Mutating a minibinder against a plant MOSC domain protein

The target is a MOSC domain-containing protein from Mesangiospermae.

Target sequence: MGGGASTTPTPSAKVSAIFIYPIKSCRGISVSHAPLIHTGFRWDRQWMVVNPHGRMYTQRVEPKLALVEVELPSEAFLENWEPTQESYMVVKAPGMQALKVCLSKQEQEVADAVTVWEWTGSAWDEGAEASQWFSDYLGKSCQLVRFNSASEVRKVDPDYVKGQHDTLFTDGYPFLLASQESLNALNEHLKEPISINRFRPNILVEGCEPFSEDIWTEIKISKFSFFGVKLCYRCKMPTINQGTGIAGPEPNEILMKTRSGEIIRPNDKNKKRVYFGQYMTWNWTEFSAERSGKIIEVGGPVYVLRKVSSSAEAAA

Starting binder, the first reference: EDYDEDDLAFIIEYLIYKGDNTKDLIKLVKNAPDPEQKEIIIELTAYFADDYGASDGDEILKILESV

The predicted pose of the binder on its target:
Amino acid sequence: MGGGASTTPTPSAKVSAIFIYPIKSCRGISVSHAPLIHTGFRWDRQWMVVNPHGRMYTQRVEPKLALVEVELPSEAFLENWEPTQESYMVVKAPGMQALKVCLSKQEQEVADAVTVWEWTGSAWDEGAEASQWFSDYLGKSCQLVRFNSASEVRKVDPDYVKGQHDTLFTDGYPFLLASQESLNALNEHLKEPISINRFRPNILVEGCEPFSEDIWTEIKISKFSFFGVKLCYRCKMPTINQGTGIAGPEPNEILMKTRSGEIIRPNDKNKKRVYFGQYMTWNWTEFSAERSGKIIEVGGPVYVLRKVSSSAEAAA
Amino acid sequence: EDYDEDDLAFIIEYLIYKGDNTKDLIKLVKNAPDPEQKEIIIELTAYFADDYGASDGDEILKILESV
């Protein structure tokens, strides 16, 4: 394609956007660069909102969480930056005054047991002001909690990964990757085009064929390998407009017609599941001794190193 | 045990998400303290089975209604 004169490999795609979601189910932050830590991007899903019994609230149950905006200091996305007592996460929502949550890693009151999917463990309670803020916003008693990295580990499902891989308050995997071309292909079928924010990826790539991320088992971004470990099957949360908090029939109606297991995974028993995006891990153990250089950037080239033959052969 | 509706929603969503859940859902229905909670469990199961595209959702609901 690009001609035989080049001695440099042509990348398969490039990173077009990076998103970090500090509070599970709340609005994400689009960033130009993000530091990698062993659990994914720093700050990603480090907080969640729980009920009085420690169980997570999600947009599926509380769609108003989609309207919660989260801001971090710009320095938070630099490597090796550490917050001070004056470093805040700022949380905003319609009808609410802004909430400031101190980012400093001081030990706080412990919530004994919080639960996300398969995992239960302790978490740090962000205190009465944050709890009252979210309770006022949602009209229900709730707390804001932070993952207790000092005492807790949440493992990625070992059936899908080899070696040690950890996550935080995610849906079980440190990264979700999608492509602009997959979104474009979906949008051609919709009455109104939707934003990628309906799918909440951490990494958006462009310059590839639609849905080719389904088959990527290893890609390289910068010096790091990312491993495609499970197709992301989607609930109906993508029907929630992230600007309004109101659900509709799209895109899941179209996903059922074009991306269901019946269509893309015909030998799988899960005929009605729909798939958009690939969960990924990264080779963090190879870099655990390095103090710097663990960052990826928008515009960075993506090289596909390993693939399977089709979406039917991808893990799901 | 006497769960409130938000706790039931969380438990049932997780069971549908993970799959292979019929015995656990039957246990929830059998332990429901009254017919209203049984109906809530069935309604939430139907909601999340549809939400997640569970291929065996209709079969599960038929079983739960018979418990």

All structures and binding changes here are computed, not measured in a laboratory.

1. What happens when the binder takes the mutations D51E and Y52M, both in helix 3? Prediction: The pair is disfavored by the calculation, and the reference stays. In the reference, binder Asp51 hydrogen-bonds to the backbone of target Lys236, while binder Tyr52 lies against target Arg60, Tyr233 and Cys235 and hydrogen-bonds to the arginine. The variant cannot be placed reliably on the target, so its contacts are unknown. Losing the aromatic ring is a plausible cause, but neither mutation is tested alone.

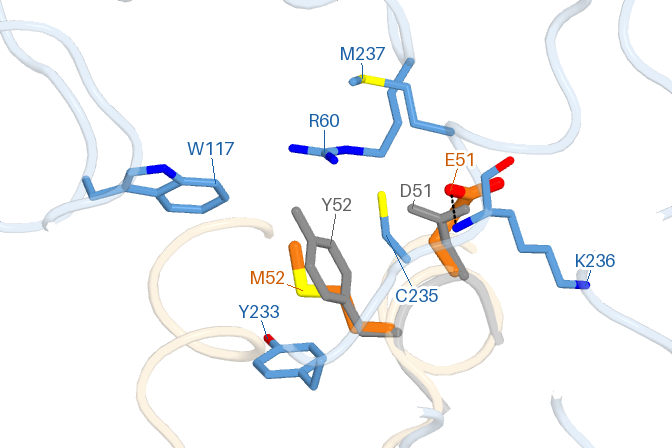
Binder mutations D51E and Y52M, with old side chains in gray, new ones in orange, and target residues including Arg60, Tyr233, Cys235 and Lys236 in blue. Dashes in these pictures mark polar contacts in a single prediction; some don't hold up in repeat predictions, and the text doesn't count them.

2. How does the binder fare with F10Y and Y17L in helix 1? Prediction: It is about level with the reference, and neither mutation is kept. Binder Tyr10 retains the phenylalanine's contacts with target Arg55, Met56 and Thr115, reaches Trp117, and hydrogen-bonds to the backbones of Thr115 and Trp117. Binder Leu17 still meets target Trp117 and Tyr233 but lacks the tyrosine's hydrogen bond to the backbone of target Asp171. Gain and loss may cancel, or both may matter little.

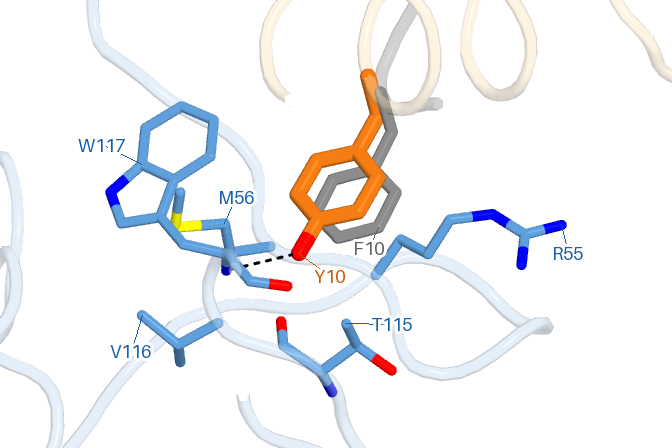
Binder mutation F10Y beside target Arg55, Met56, Thr115 and Trp117.

3. What does Y17W do on its own? Prediction: Computed binding is essentially unchanged, so the reference keeps Tyr17. Binder Trp17 rests against target Trp117 and Tyr233 and preserves the hydrogen bond from its own backbone to Tyr233. The bond to target Asp171 disappears again, which suggests that it is dispensable when a sizeable hydrophobic side chain fills this position.

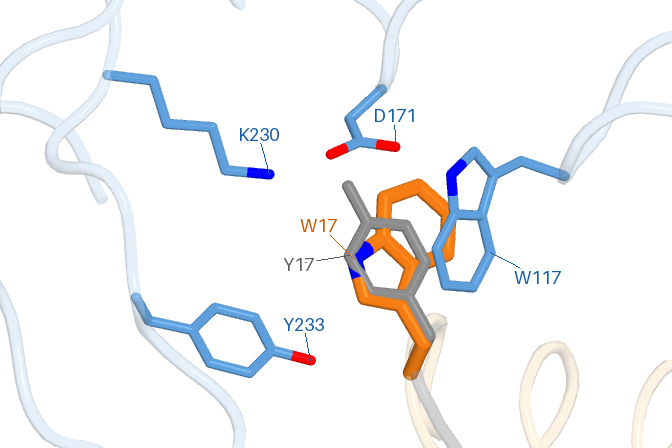
Binder mutation Y17W with target Trp117, Asp171, Lys230 and Tyr233.

4. What comes of pairing D6H in helix 1 with Y52F in helix 3? Prediction: The calculation has no real preference, and the reference stands. Binder His6 touches target Tyr57, whereas the aspartate forms a salt bridge with target Lys140. Binder Phe52 stays against target Tyr233 and Cys235 but loses Arg60, and the backbone-to-backbone bond between binder Asp51 and target Lys236 also goes. That these losses are tolerated suggests the ring at binder position 52 matters more than its hydroxyl, although His6 could be compensating.

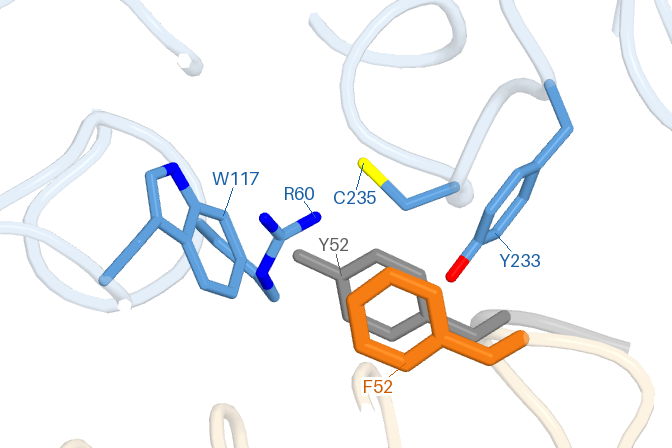
Binder mutation Y52F among target Arg60, Trp117, Tyr233 and Cys235.

5. How does D51E behave alongside the loop mutation S55L? Prediction: This variant roughly ties with the reference and is set aside. Binder Glu51 contacts target Cys235 and Lys236, keeping a hydrogen bond to the lysine's backbone but not the backbone-to-backbone one. Binder Leu55 leans on target Lys269 and Lys271, replacing the serine's hydrogen bonds to the Lys271 and Lys272 backbones. Elsewhere, binder Asp7 settles against target Arg55, and binder Asp6 loses its salt bridge. Since Glu51 is tolerated here, Y52M becomes the likelier cause of the trial 1 result.

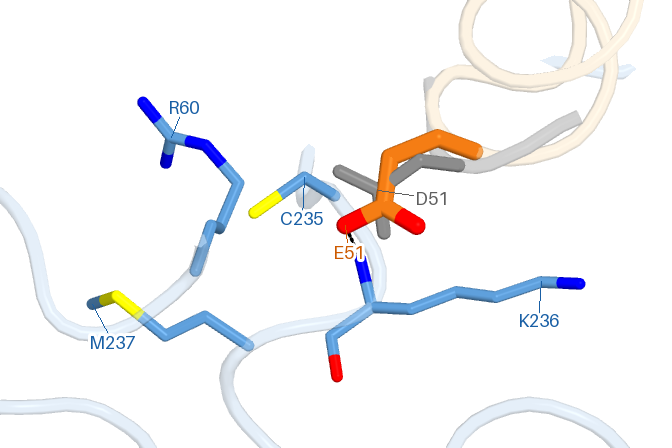
Binder mutation D51E near target Arg60, Cys235, Lys236 and Met237.

6. What is the effect of Y17K together with D51T? Prediction: The variant is a poorer predicted binder and is dropped. Its position on the target is too uncertain for contacts to be read. Lysine brings a charge to where binder Tyr17 meets the rings of target Trp117 and Tyr233, and branched threonine may suit the helix beside target Lys236 poorly. Either or both could be responsible.

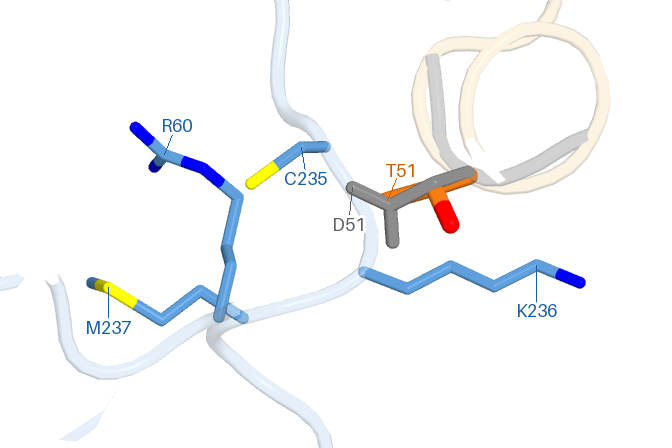
Binder mutation D51T, overlaid on the reference's pose, with target Arg60, Cys235, Lys236 and Met237.

7. What follows from Y14F in helix 1 and D51M in helix 3? Prediction: The calculation favors the pair, and this design becomes the reference. Binder Phe14 lies against target Trp117 and Glu118, as the tyrosine does. Binder Met51 keeps the backbone-to-backbone bond with target Lys236 and extends its packing to Arg60 and Cys235, so a flexible nonpolar chain may suit that patch. Binder Tyr47 gains a hydrogen bond to the backbone of target Arg60. Target Tyr233 now bonds to the backbone of binder Tyr52 instead of Tyr17, and binder Ile11 leaves target Arg55. The contacts point toward Met51, but its share is not isolated.

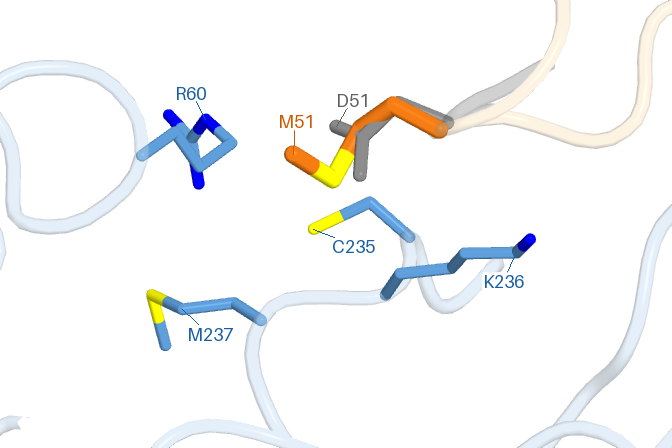
Binder mutation D51M beside target Arg60, Cys235, Lys236 and Met237.

8. How does the binder respond to Y47L in helix 3? Prediction: Leucine is disfavored by the calculation, so Tyr47 remains. Binder Leu47 has no hydroxyl to bond with the backbone of target Arg60 and finds no lasting contact of its own. Binder Met51 also slips off target Cys235, suggesting that the tyrosine helps seat this helix.

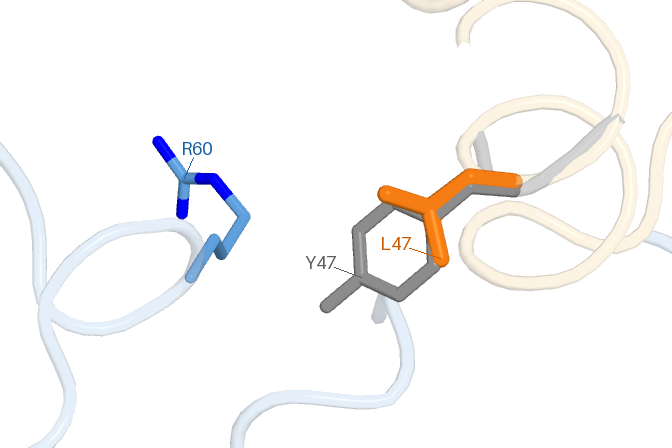
Binder mutation Y47L next to target Arg60.

9. What do the neighboring loop mutations A54P and S55D bring? Prediction: They give a better predicted binder, and both enter the reference. In the previous reference, binder Ser55 only grazes the target loop from Lys269 to Lys272. Binder Asp55 nestles against target Asn270, Lys271 and Lys272 and hydrogen-bonds to the backbones of both lysines. A small acidic group plausibly suits this positively charged stretch. Binder Pro54, like the alanine, hardly reaches target Lys272, though it may contribute by stiffening the binder's loop.

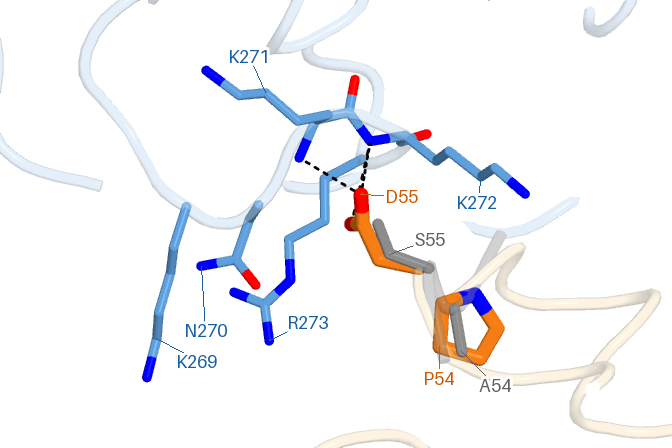
Binder mutations S55D and A54P along the target loop from Lys269 to Arg273.

10. What if that binder loop then takes D55I? Prediction: The result is a far poorer predicted binder, and Asp55 stays. Isoleucine offers neither charge nor side-chain hydrogen bonds, and the contacts with target Asn270, Lys271 and Lys272 fall away. With binder Pro54 still present, this single mutation shows how strongly the modelled interface depends on position 55.

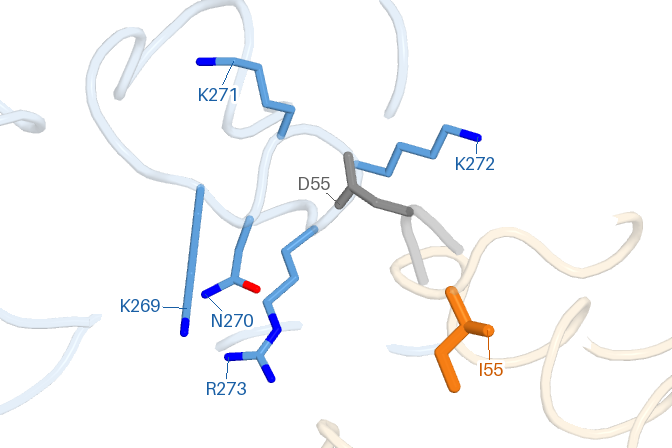
Binder mutation D55I with target Lys269, Asn270, Lys271, Lys272 and Arg273.

11. Where do Y3E, near the binder's N-terminus, and F14V in helix 1 lead? Prediction: Together they are disfavored by the calculation, leaving the reference as it is. Binder Glu3 contacts target Pro52, in place of the tyrosine's faint touch on target Arg55. Binder Val14 keeps target Trp117 but no longer reaches Glu118. The smaller side chain probably covers this surface less well, though Glu3 may share the blame.

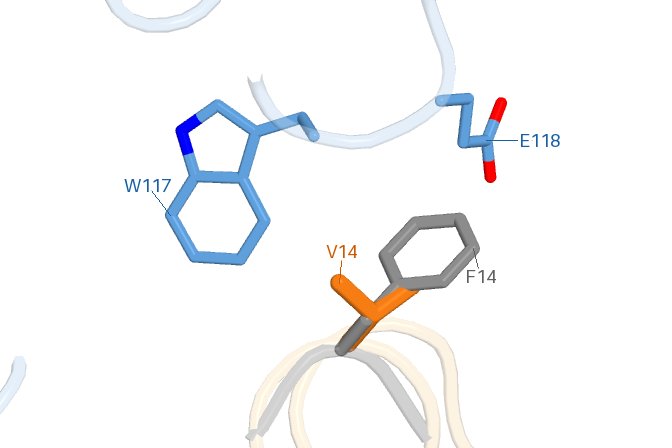
Binder mutation F14V facing target Trp117 and Glu118.

12. How do F10M in helix 1 and P54V in the loop compare with the reference? Prediction: They make a poorer predicted binder and are not kept. Binder Met10 holds on to target Arg55 and Met56 but exchanges Thr115 for Asn51 and Tyr57. Binder Val54, like the proline, only brushes target Lys272. Binder Ile11 regains target Arg55, while binder Phe48 parts from target Val61. The cost could lie in losing the flat ring, the proline's rigidity, or both.

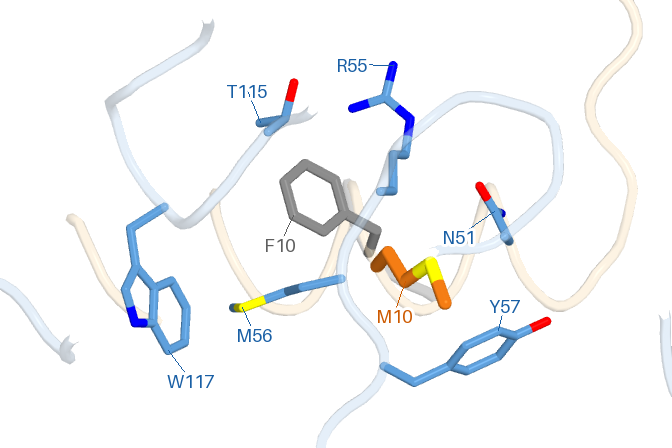
Binder mutation F10M among target Asn51, Arg55, Met56, Tyr57 and Thr115.

13. What happens when Y17W is combined with D4T in the N-terminal loop? Prediction: This combination is favored by the calculation and becomes the reference. Binder Thr4, like the aspartate, makes only glancing contact with target His53. Binder Trp17 lies against target Trp117 and gives up the tyrosine's contact with Tyr233. These contacts do not explain the gain. Y17W alone is neutral in trial 3, so D4T or the intervening mutations may make the difference.

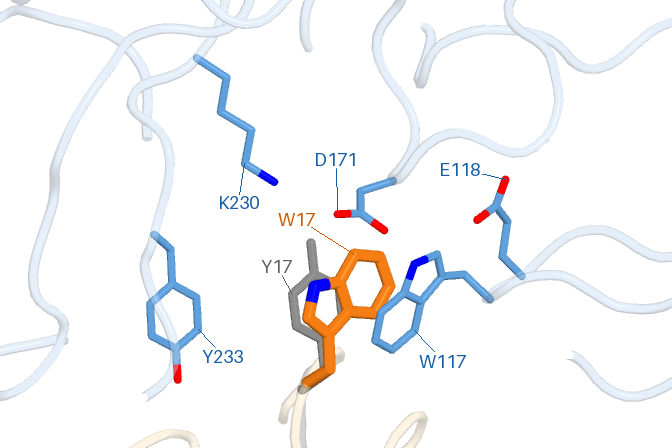
Binder mutation Y17W near target Trp117, Glu118, Asp171, Lys230 and Tyr233.

14. What does I16F in helix 1 change? Prediction: It yields a better predicted binder and is carried forward. Neither isoleucine nor phenylalanine here makes a persistent contact with the target. However, binder Ala9 now meets target Val61, and binder Glu13 gains packing and a hydrogen bond with target Thr58. The effect seems indirect, perhaps through a shift in how helix 1 sits.

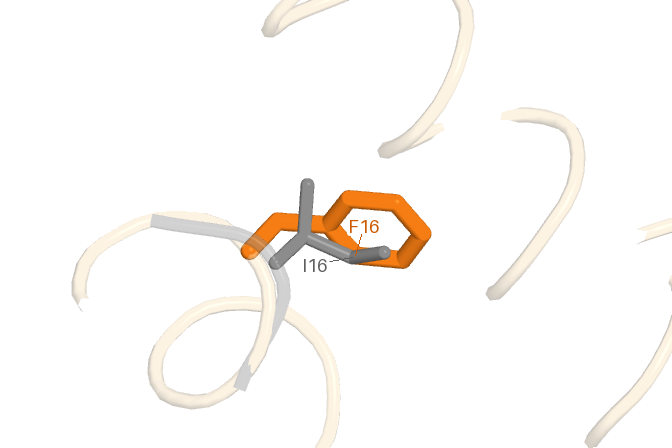
Binder mutation I16F, with no target residue near enough to be drawn.

The best design overall is that of trial 14, carrying D4T, Y14F, I16F, Y17W, D51M, A54P and S55D. It is a far better predicted binder than the start, and its interface is modelled with confidence.

Final sequence: EDYTEDDLAFIIEFLFWKGDNTKDLIKLVKNAPDPEQKEIIIELTAYFADMYGPDDGDEILKILESV

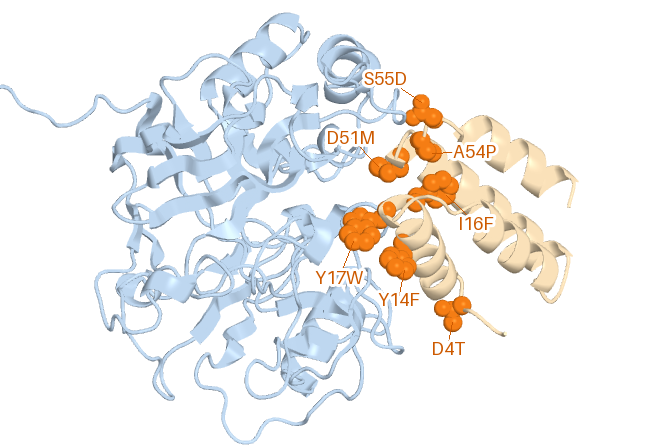
The whole final complex, with the target in pale blue, the binder in pale orange and side chains that differ from the start as orange spheres.

What does this target want from a binder? In helix 1, the predictions favor aromatic side chains at binder positions 10, 14 and 17, covering target Arg55, Met56, Thr115, Trp117 and Glu118, with indirect help from binder Phe16. Binder Asp6, Asp7 and Glu13 form salt bridges with target Lys140, Arg55 and Arg60, respectively, although Asp6 appears replaceable and the other two are untested.

In helix 3, the predictions favor binder Tyr47 bonding to the backbone of target Arg60, with methionine at position 51 and a ring at 52 against target Arg60, Tyr233, Cys235 and Lys236. In the following loop, they favor binder Asp55 facing the target's lysines. The clearest things to avoid are isoleucine at binder position 55 and leucine at 47. Binder Met10, Val14, Lys17 and Met52 are also suspect, though each is disfavored only as part of a pair.